Researcher: The target is an MGS-like domain-containing protein from Bacteroidota: MKNIVVIAHDAKKPELVQFLQERLEWLQGVNLLATGRTAEYIESKGIPCKHLSPGRSGGYTQITEMIDRGEVDIVIFLRDHKVVQPHHEDIRKLLEACNVHNIPLATNYASAELLIIGLIRKEVAERFKQKPE

The starting binder is this nanobody: EVQLVESGGGLVQPGGSLTLSCAASGFSVGLYLMAWYRQAPGKKRELVAGILLSSIIEYMDSVKGRFTISRDNAKNSVYLQMNSLRAEDTAVYYCARILLTKDPEQDEKHWGQGTLVTVSS

Co-folded model of the target and the binder:
């Protein structure tokens, strides 16, 4: 299964849940992981996921280490531009790890939508290349 | 209980057309990857066309431009329009619901009973 990490700033958590709820069938085939507060919000809306530590309590570092070990396939981090901590070092390191390891990264809804549609299309197209059953 | 019932098969001449229908019950076709497979005599079942969400549609190469998959969520039905039929299209056609996994060999599939299409002079 693909390991999909999702993070959202507080104001973006409803938008993240809407994104996931529109894709529930696809989610059954992935491992969904989230930082502590994002994970709690997602599960309160009926979507199971693996809970990582809260972002400010080592969750971002935990994700960065997973990326470095090749354990993350996609990162979706829905960021609120009004959050006044743009220089948070742990977030910077997470985003840089995605660049270094060529991990697909979406930081807004529009990018997440295009990324996941592209992934799903690839998965469907792969079925048309397998041998007949 | 999940059920898929295909219809619309028959005997048709080369170059002709047929529309296959798949009536589904026990689930919503709009929420799953729906597909048409076919199995010719003495051959393994092969994936012909698939539809997922509003915009993800794929075909096997030999049917592109001739076959069109569609669905009607209100009727909970999936269709395969087959045009420019050839003798090689002769097969039993199956409707399927597919739950995709990371390993295509482990995809979960529910099948209908099939409908026979014969393309012959």
């Amino acid at each position: 299964m693909k390991n999909i990490v999702v993070i959202a700033h507080d104001a973006k958590k409803p938008e993240l849940v809407q994104f996931l709820q529109e894709r529930l069938e696809w989610l059954q085939g992935v491992n969904l992981l989230a930082t502590g507060r994002t994970a709690e919000y997602i599960e309160s809306k009926g979507i199971p996921c693996k809970h990582l530590s809260p972002g400010r309590s080592g969750g971002y570092t935990q994700i960065t280490e997973m990326i470095d070990r090749g354990e993350v396939d996609i990162v979706i981090f829905l960021r609120d531009h009004k959050v006044v901590q743009p220089h948070h070092e742990d977030i910077r390191k997470l985003l840089e790890a995605c660049n270094v390891h060529n991990i697909p990264l979406a930081t807004n809804y529009a990018s997440a939508e295009l990324l996941i549609i592209g992934l799903i299309r690839k998965e469907v197209a792969e079925r048309f290349k397998q041998k007949p059953e | 209980e999940v059920q898929l019932v295909e219809s619309g098969g028959g005997l048709v001449q080369p170059g002709g057309s047929l529309t296959l229908s798949c009536a589904a019950s026990g689930f919503s076709v709009g929420l799953y990857l729906m597909a048409w497979y076919r199995q010719a005599p003495g051959k393994k079942r092969e994936l012909v066309a698939g539809i997922l969400l509003s915009s993800i549609i794929e075909y096997m190469d030999s049917v592109k431009g001739r076959f069109t998959i569609s669905r009607d969520n209100a009727k909970n039905s999936v269709y395969l329009q087959m045009n420019s039929l050839r003798a090689e299209d002769t097969a039993v056609y199956y409707c399927a619901r597919i739950l995709l996994t990371k390993d295509p060999e482990q995809d979960e599939k529910h099948w209908g009973q099939g409908t026979l299409v014969t393309v012959s002079s």

Where do they meet?

Modeller: The site spans two helical stretches of the target, around E25 and from I120 to F128, plus its chain ends and D73. The nanobody uses all three CDRs and framework residues 44 to 47. Numbering is sequential along each chain, with no antibody scheme. All structures and effects on binding here are a prediction model's presumably reasonable guesses, not measurements.

Researcher: In CDR3, L99 only grazes target E25 and Q28. What does L99->I do?

Modeller: Predicted binding is about the same, so the start remains the parent sequence, the one we build on. I99 brushes target G29, and binder I56 picks up target I117.

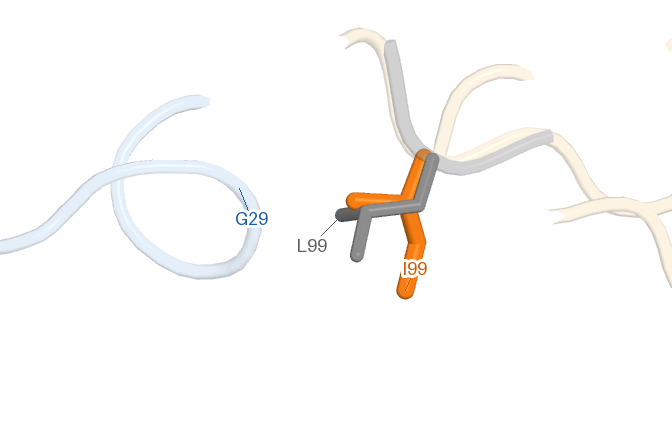
L99->I near target G29, with the old binder overlaid on the new pose, the old side chain gray, the new one orange and the target blue. Each close-up shows one of several predicted models, with close polar atoms joined by dashes; the text follows the consensus of the predictions, so the two can differ.

Researcher: CDR1's L33 lightly touches target V124, and CDR3's L100 rests on target R127. What about L33->F + L100->V?

Modeller: No real change is predicted, and the parent sequence stays. F33 settles against V124, while V100 only skims target E123 and R127. A better contact may be offsetting a poorer one.

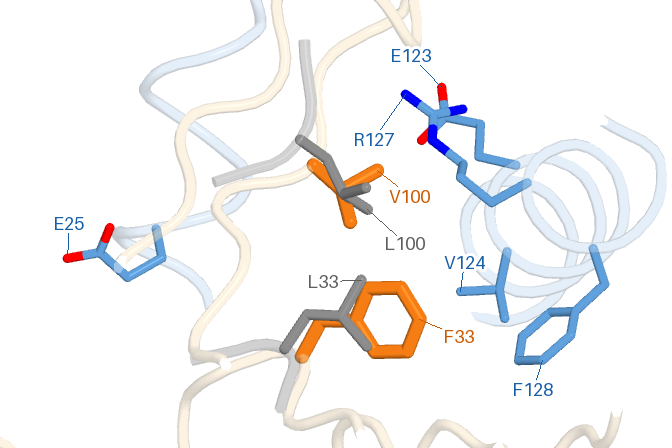
L33->F + L100->V with target E25, E123, V124, R127 and F128.

Researcher: And L33->F + L99->I, replacing the leucines that graze target V124 and Q28?

Modeller: A large predicted gain, and this variant becomes the parent sequence. F33 lies against V124, I99 against Q28, and framework R71 forms a salt bridge with target E25. Since I99 alone changes little, the ring matters here, probably by filling space beside V124. Whether it needs I99 is unclear.

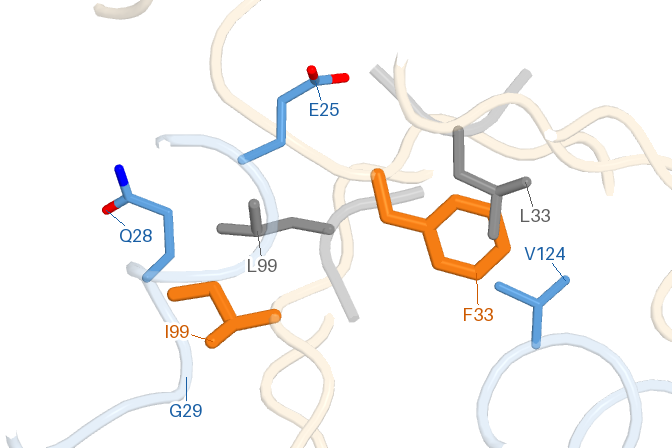
L33->F + L99->I with target E25, Q28, G29 and V124.

Researcher: CDR2's L53 contacts target E25 and makes a backbone hydrogen bond to it. How does L53->M fare?

Modeller: Expected affinity is essentially unchanged, so L53 stays. Methionine keeps both interactions, suggesting that another hydrophobic side chain of similar size serves equally well.

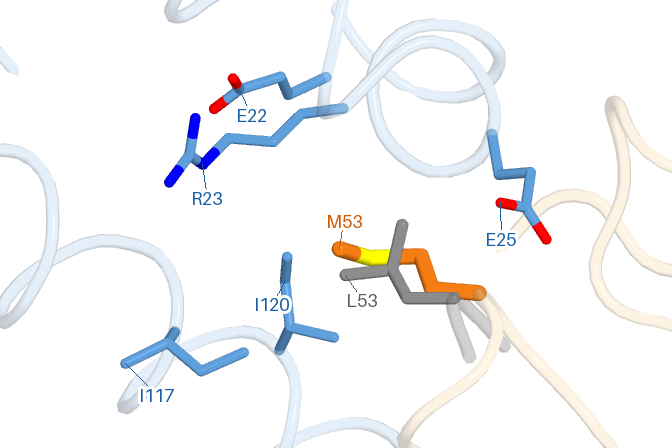
L53->M with target E22, R23, E25, I117 and I120.

Researcher: In CDR3, I99 meets target Q28, and K102 forms a salt bridge with target D73. What about I99->T + K102->A?

Modeller: Predicted binding is weaker. T99 still reaches Q28 and A102 touches target M1, but the salt bridge is gone, as is binder L53's hydrogen bond to target E25. Either the lost charge or the more polar residue at 99 could be responsible.

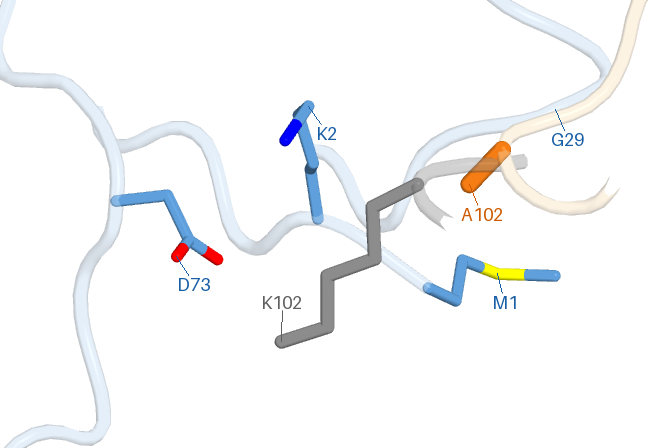
K102->A with target M1, K2, G29 and D73.

Researcher: Binder F33 sits against target V124. What happens with F33->I?

Modeller: It is expected to reduce affinity sharply. No reliable pose emerges, so contacts cannot explain the result, though a smaller, branched side chain may fail to fill the ring's space.

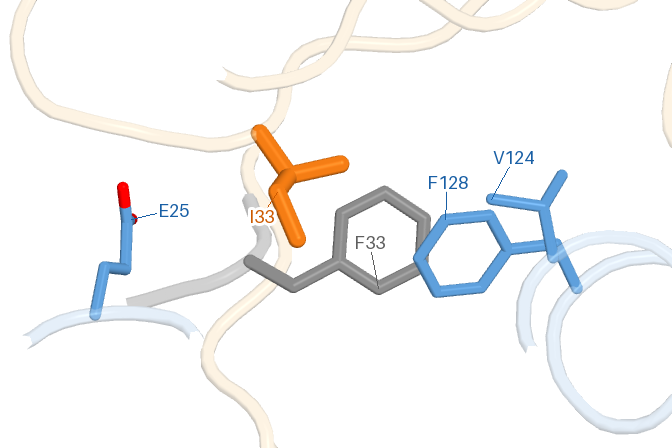
F33->I with target E25, V124 and F128.

Researcher: What about F33->L + P104->R, changing that ring and the CDR3 proline lying against target R127 and Q130?

Modeller: A large predicted loss. L33 still contacts target V124, and R104 touches R127 and hydrogen-bonds to target E126's backbone. However, framework R45 loses its backbone hydrogen bond with target E133. Removing the ring, loosening the loop, or both may unsettle the fit.

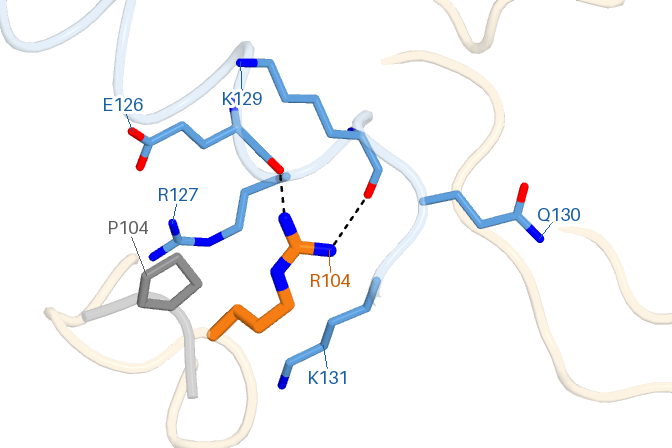
P104->R with target E126, R127, K129, Q130 and K131.

Researcher: In CDR2, L53 holds target E25, while S55 just brushes target R121. What does L53->V + S55->D give?

Modeller: Weaker predicted binding. Neither new residue keeps a stable target contact, and binder I56 loses target I117 and V124. Valine may be too short, and the aspartate forms no salt bridge with R121 to compensate.

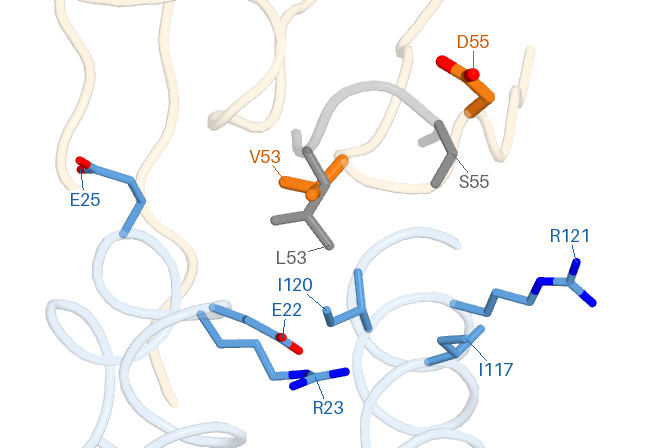
L53->V + S55->D with target R23, E25, I117, I120 and R121.

Researcher: CDR1's Y32 leans on target Q28. How about Y32->S?

Modeller: This mutation is expected to reduce affinity. S32 only grazes target E25, and the pose shifts: binder F33 gains target E25, W26 and F128, while framework K44 leaves target P132 and E133. The tyrosine probably helps set the nanobody's orientation.

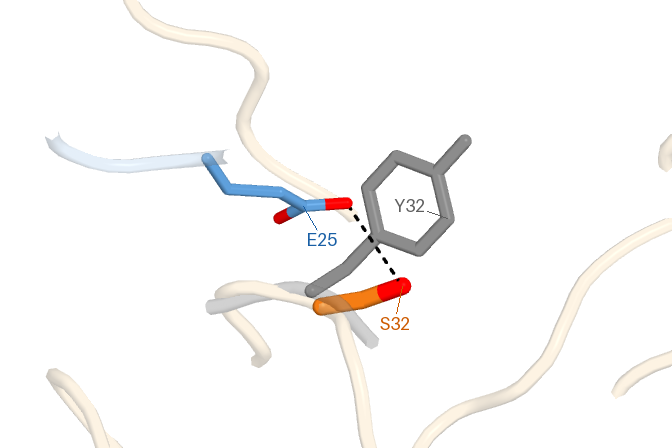
Y32->S near target E25, with the old binder overlaid on the new pose.

Researcher: Binder I99 contacts target Q28, while L100 rests on target R127 and makes a backbone hydrogen bond to target K2. What about I99->F + L100->V?

Modeller: Predicted binding is much weaker, with no dependable pose to inspect. The ring may be too bulky at 99, but the two mutations cannot be separated here.

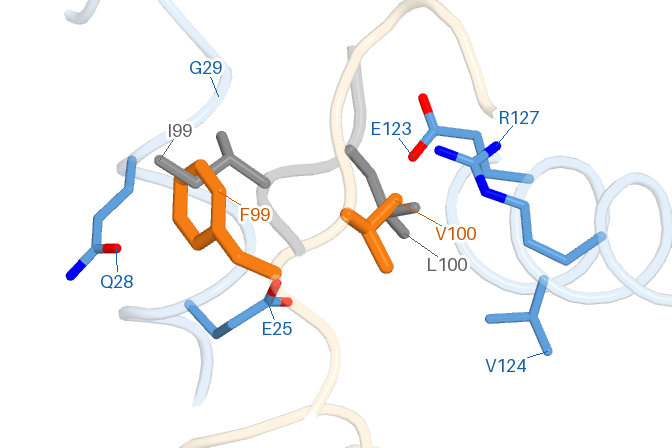
I99->F + L100->V with target E25, Q28, G29, E123 and R127.

Researcher: CDR1's L31 touches target L24. What if it changes along with L100, the leucine on target R127, in L31->N + L100->E?

Modeller: That is a predicted loss. N31 only skims target E25 and Q28, and binder Y32 and I99 both lose Q28. E100 forms a salt bridge with R127 but sits near target E123. Repulsion there and the lost hydrophobic contact with L24 may outweigh the bridge.

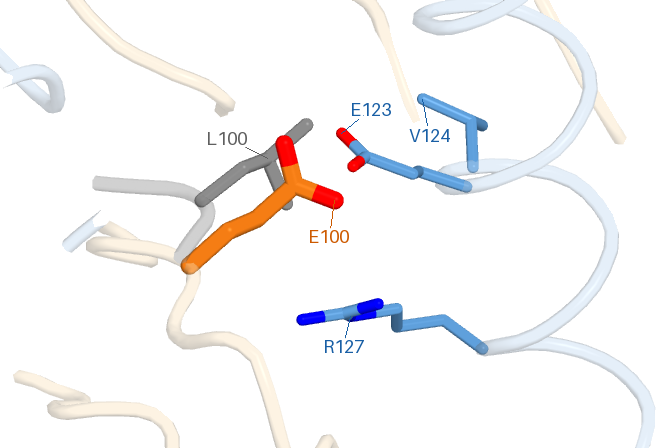
L100->E with target E123, V124 and R127.

Researcher: CDR3's T101 makes a backbone hydrogen bond to target R127. What does T101->D do?

Modeller: It is expected to enhance affinity and joins the parent sequence. D101 keeps that bond and adds one to target M1's backbone, which plausibly ties the loop to the target's N-terminus.

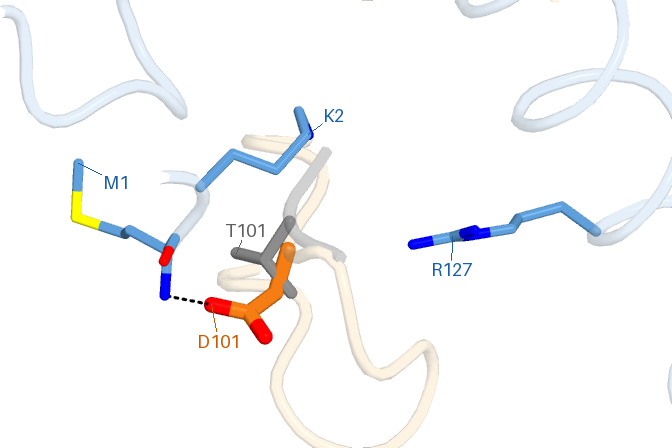
T101->D with target M1, K2 and R127.

Researcher: Binder Y32 meets target Q28, and K102 pairs with target D73. How does Y32->H + K102->F fare?

Modeller: The predicted loss is large. H32 contacts target E25 instead, and F102 lies against target M1 and K2 without the salt bridge. Binder L52 and L53 also lose interactions with E25. The new contacts apparently cannot replace the old, though neither mutation is isolated.

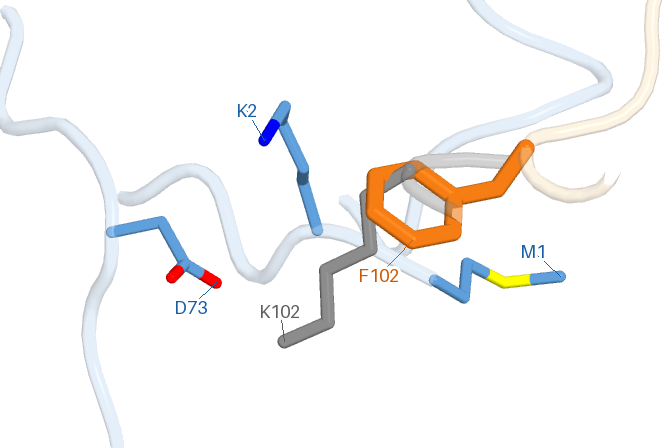
K102->F with target M1, K2 and D73.

Researcher: In CDR2, G50 hardly reaches target F128, and L52 contacts target E25 and I120. What about G50->L + L52->Y?

Modeller: Predicted binding is weaker. L50 meets target V124 and F128, while Y52 keeps the leucine's partners and adds target W26, with a hydrogen bond to its backbone. But the pose shifts, giving up contacts with target L24, Q28 and P132. The added bulk probably displaces the nanobody.

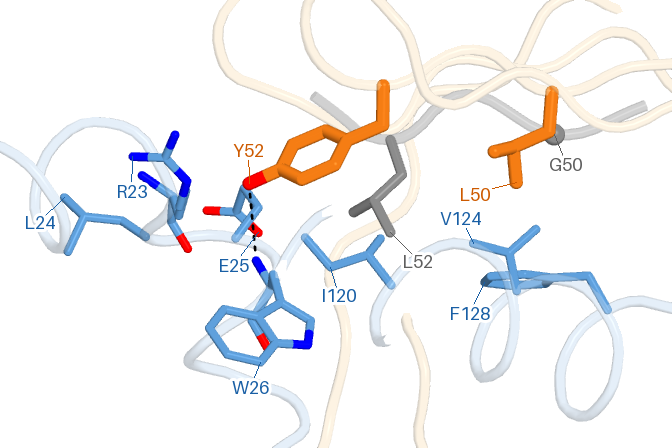
G50->L + L52->Y with target E25, W26, I120, V124 and F128.

Researcher: And Y32->R, replacing the tyrosine on target Q28?

Modeller: Expected affinity falls steeply. Binder R32 and R97 both form salt bridges with target E25, yet binder L31 loses target L24 and framework R45 loses its bond to target E133. As with serine and histidine, trading Q28 for E25 seems to disturb the wider interface.

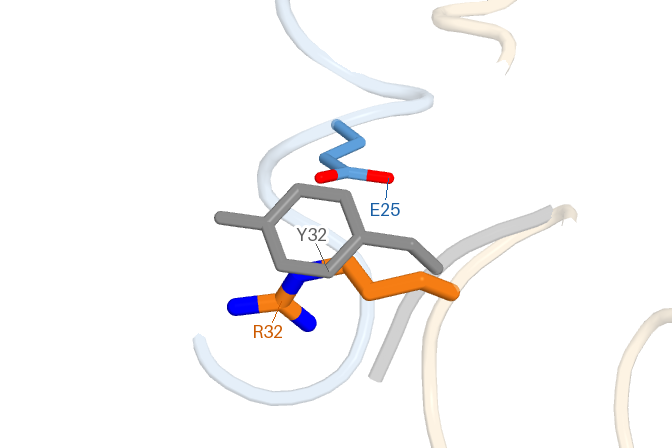
Y32->R near target E25, with the old binder overlaid on the new pose.

Researcher: Binder L52 touches target E25 and I120, and D101 hydrogen-bonds to target M1 and R127. What comes of L52->I + D101->V?

Modeller: A predicted gain, and both mutations enter the parent sequence. I52 keeps the same partners. V101 nestles against M1 and retains the backbone bond to R127, while binder L100 regains its backbone bond to target K2. Position 101 apparently can engage M1 without a charge, but either mutation could supply the gain.

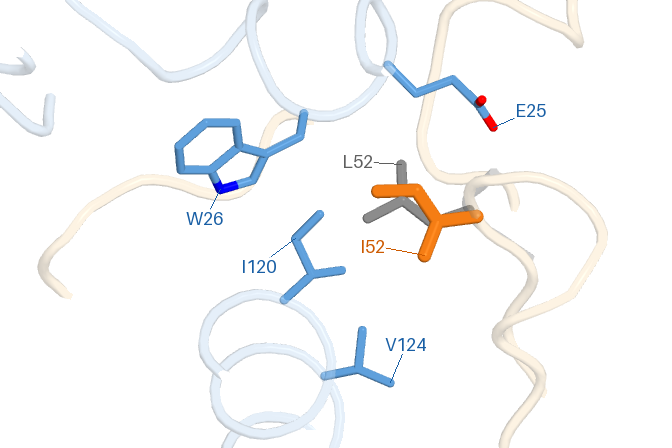
L52->I with target E25, W26, I120 and V124.

Researcher: Binder L53 now contacts target R23, E25 and I120, and Y59, also in CDR2, grazes target F128. What about L53->R + Y59->I?

Modeller: Predicted binding is far weaker, and the pose is too uncertain to read contacts from. Arginine might be repelled by R23, though losing the tyrosine could also matter.

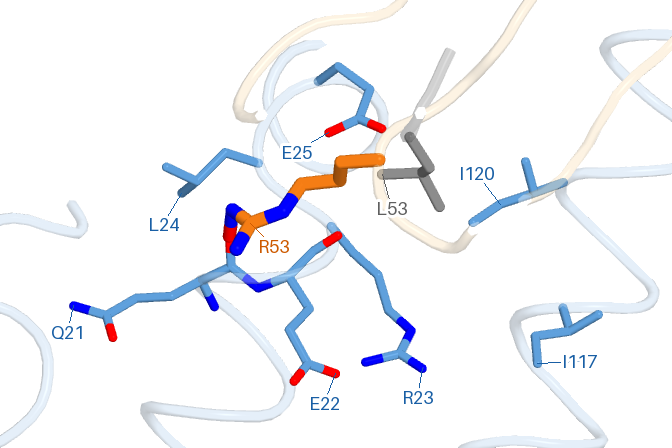
L53->R with target E22, R23, E25, I117 and I120.

Researcher: Binder L100 and P104 both touch target R127, and P104 also meets target Q130. How does L100->F + P104->S do?

Modeller: The pair is expected to reduce affinity. F100 spreads over target E123, V124 and R127, and S104 touches R127 and hydrogen-bonds to Q130. However, binder F33 loses V124, and L53 no longer rests against target E25. The new ring may crowd F33, or serine may loosen the loop.

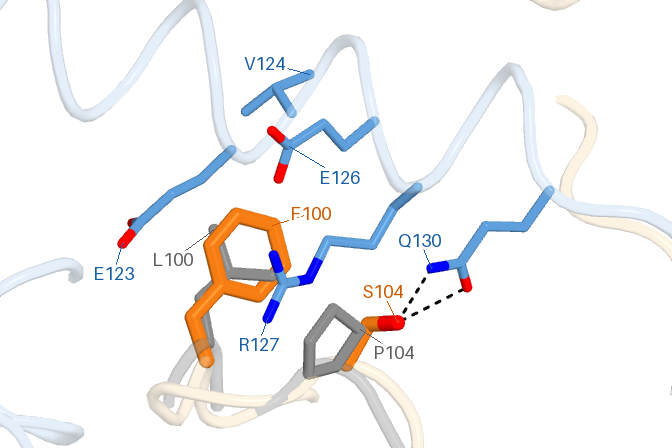
L100->F + P104->S with target E123, V124, E126, R127 and Q130.

Researcher: Which variant ranks highest overall?

Modeller: The one carrying L33->F + L52->I + L99->I + T101->V, with a confidently modelled interface and much stronger predicted binding than the start: EVQLVESGGGLVQPGGSLTLSCAASGFSVGLYFMAWYRQAPGKKRELVAGIILSSIIEYMDSVKGRFTISRDNAKNSVYLQMNSLRAEDTAVYYCARIILVKDPEQDEKHWGQGTLVTVSS

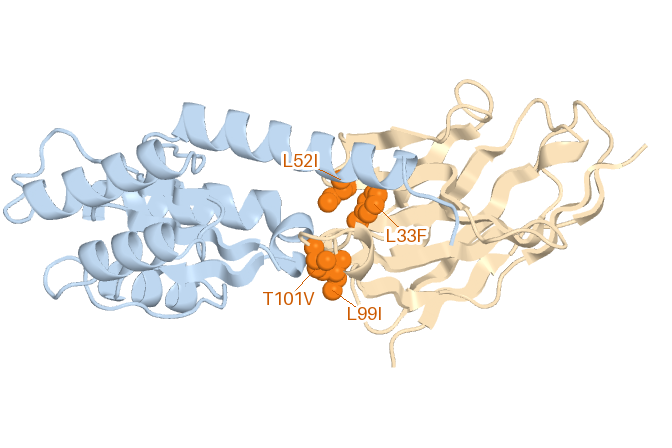
The whole final complex, with the target pale blue, the binder pale orange and side chains that differ from the start as orange spheres.

Researcher: So what does this target want from a binder?

Modeller: The predictions favor aromatic F33 against target V124, together with compact, hydrophobic I99 and the ring of Y32 against target Q28. They also favor medium-sized hydrophobic side chains at binder 31, 52 and 53, covering target R23 to E25 and I120, with leucine or methionine serving at 53.

In CDR3, they favor L100 and P104 on target R127, a small residue at 101 that engages target M1, and positive K102 facing target D73, although much of that evidence comes from paired mutations. Salt bridges from binder R71, D107 and K109 to target E25, R127 and E133, respectively, and framework contacts with the target's tail round out the modelled interface.

They disfavor replacing Y32 or F33 and, less certainly, adding bulk at 50, 52, 99 or 100, or charge at 53, 55 or 100. A new salt bridge or hydrogen bond is a poor predicted trade when it costs established contacts elsewhere.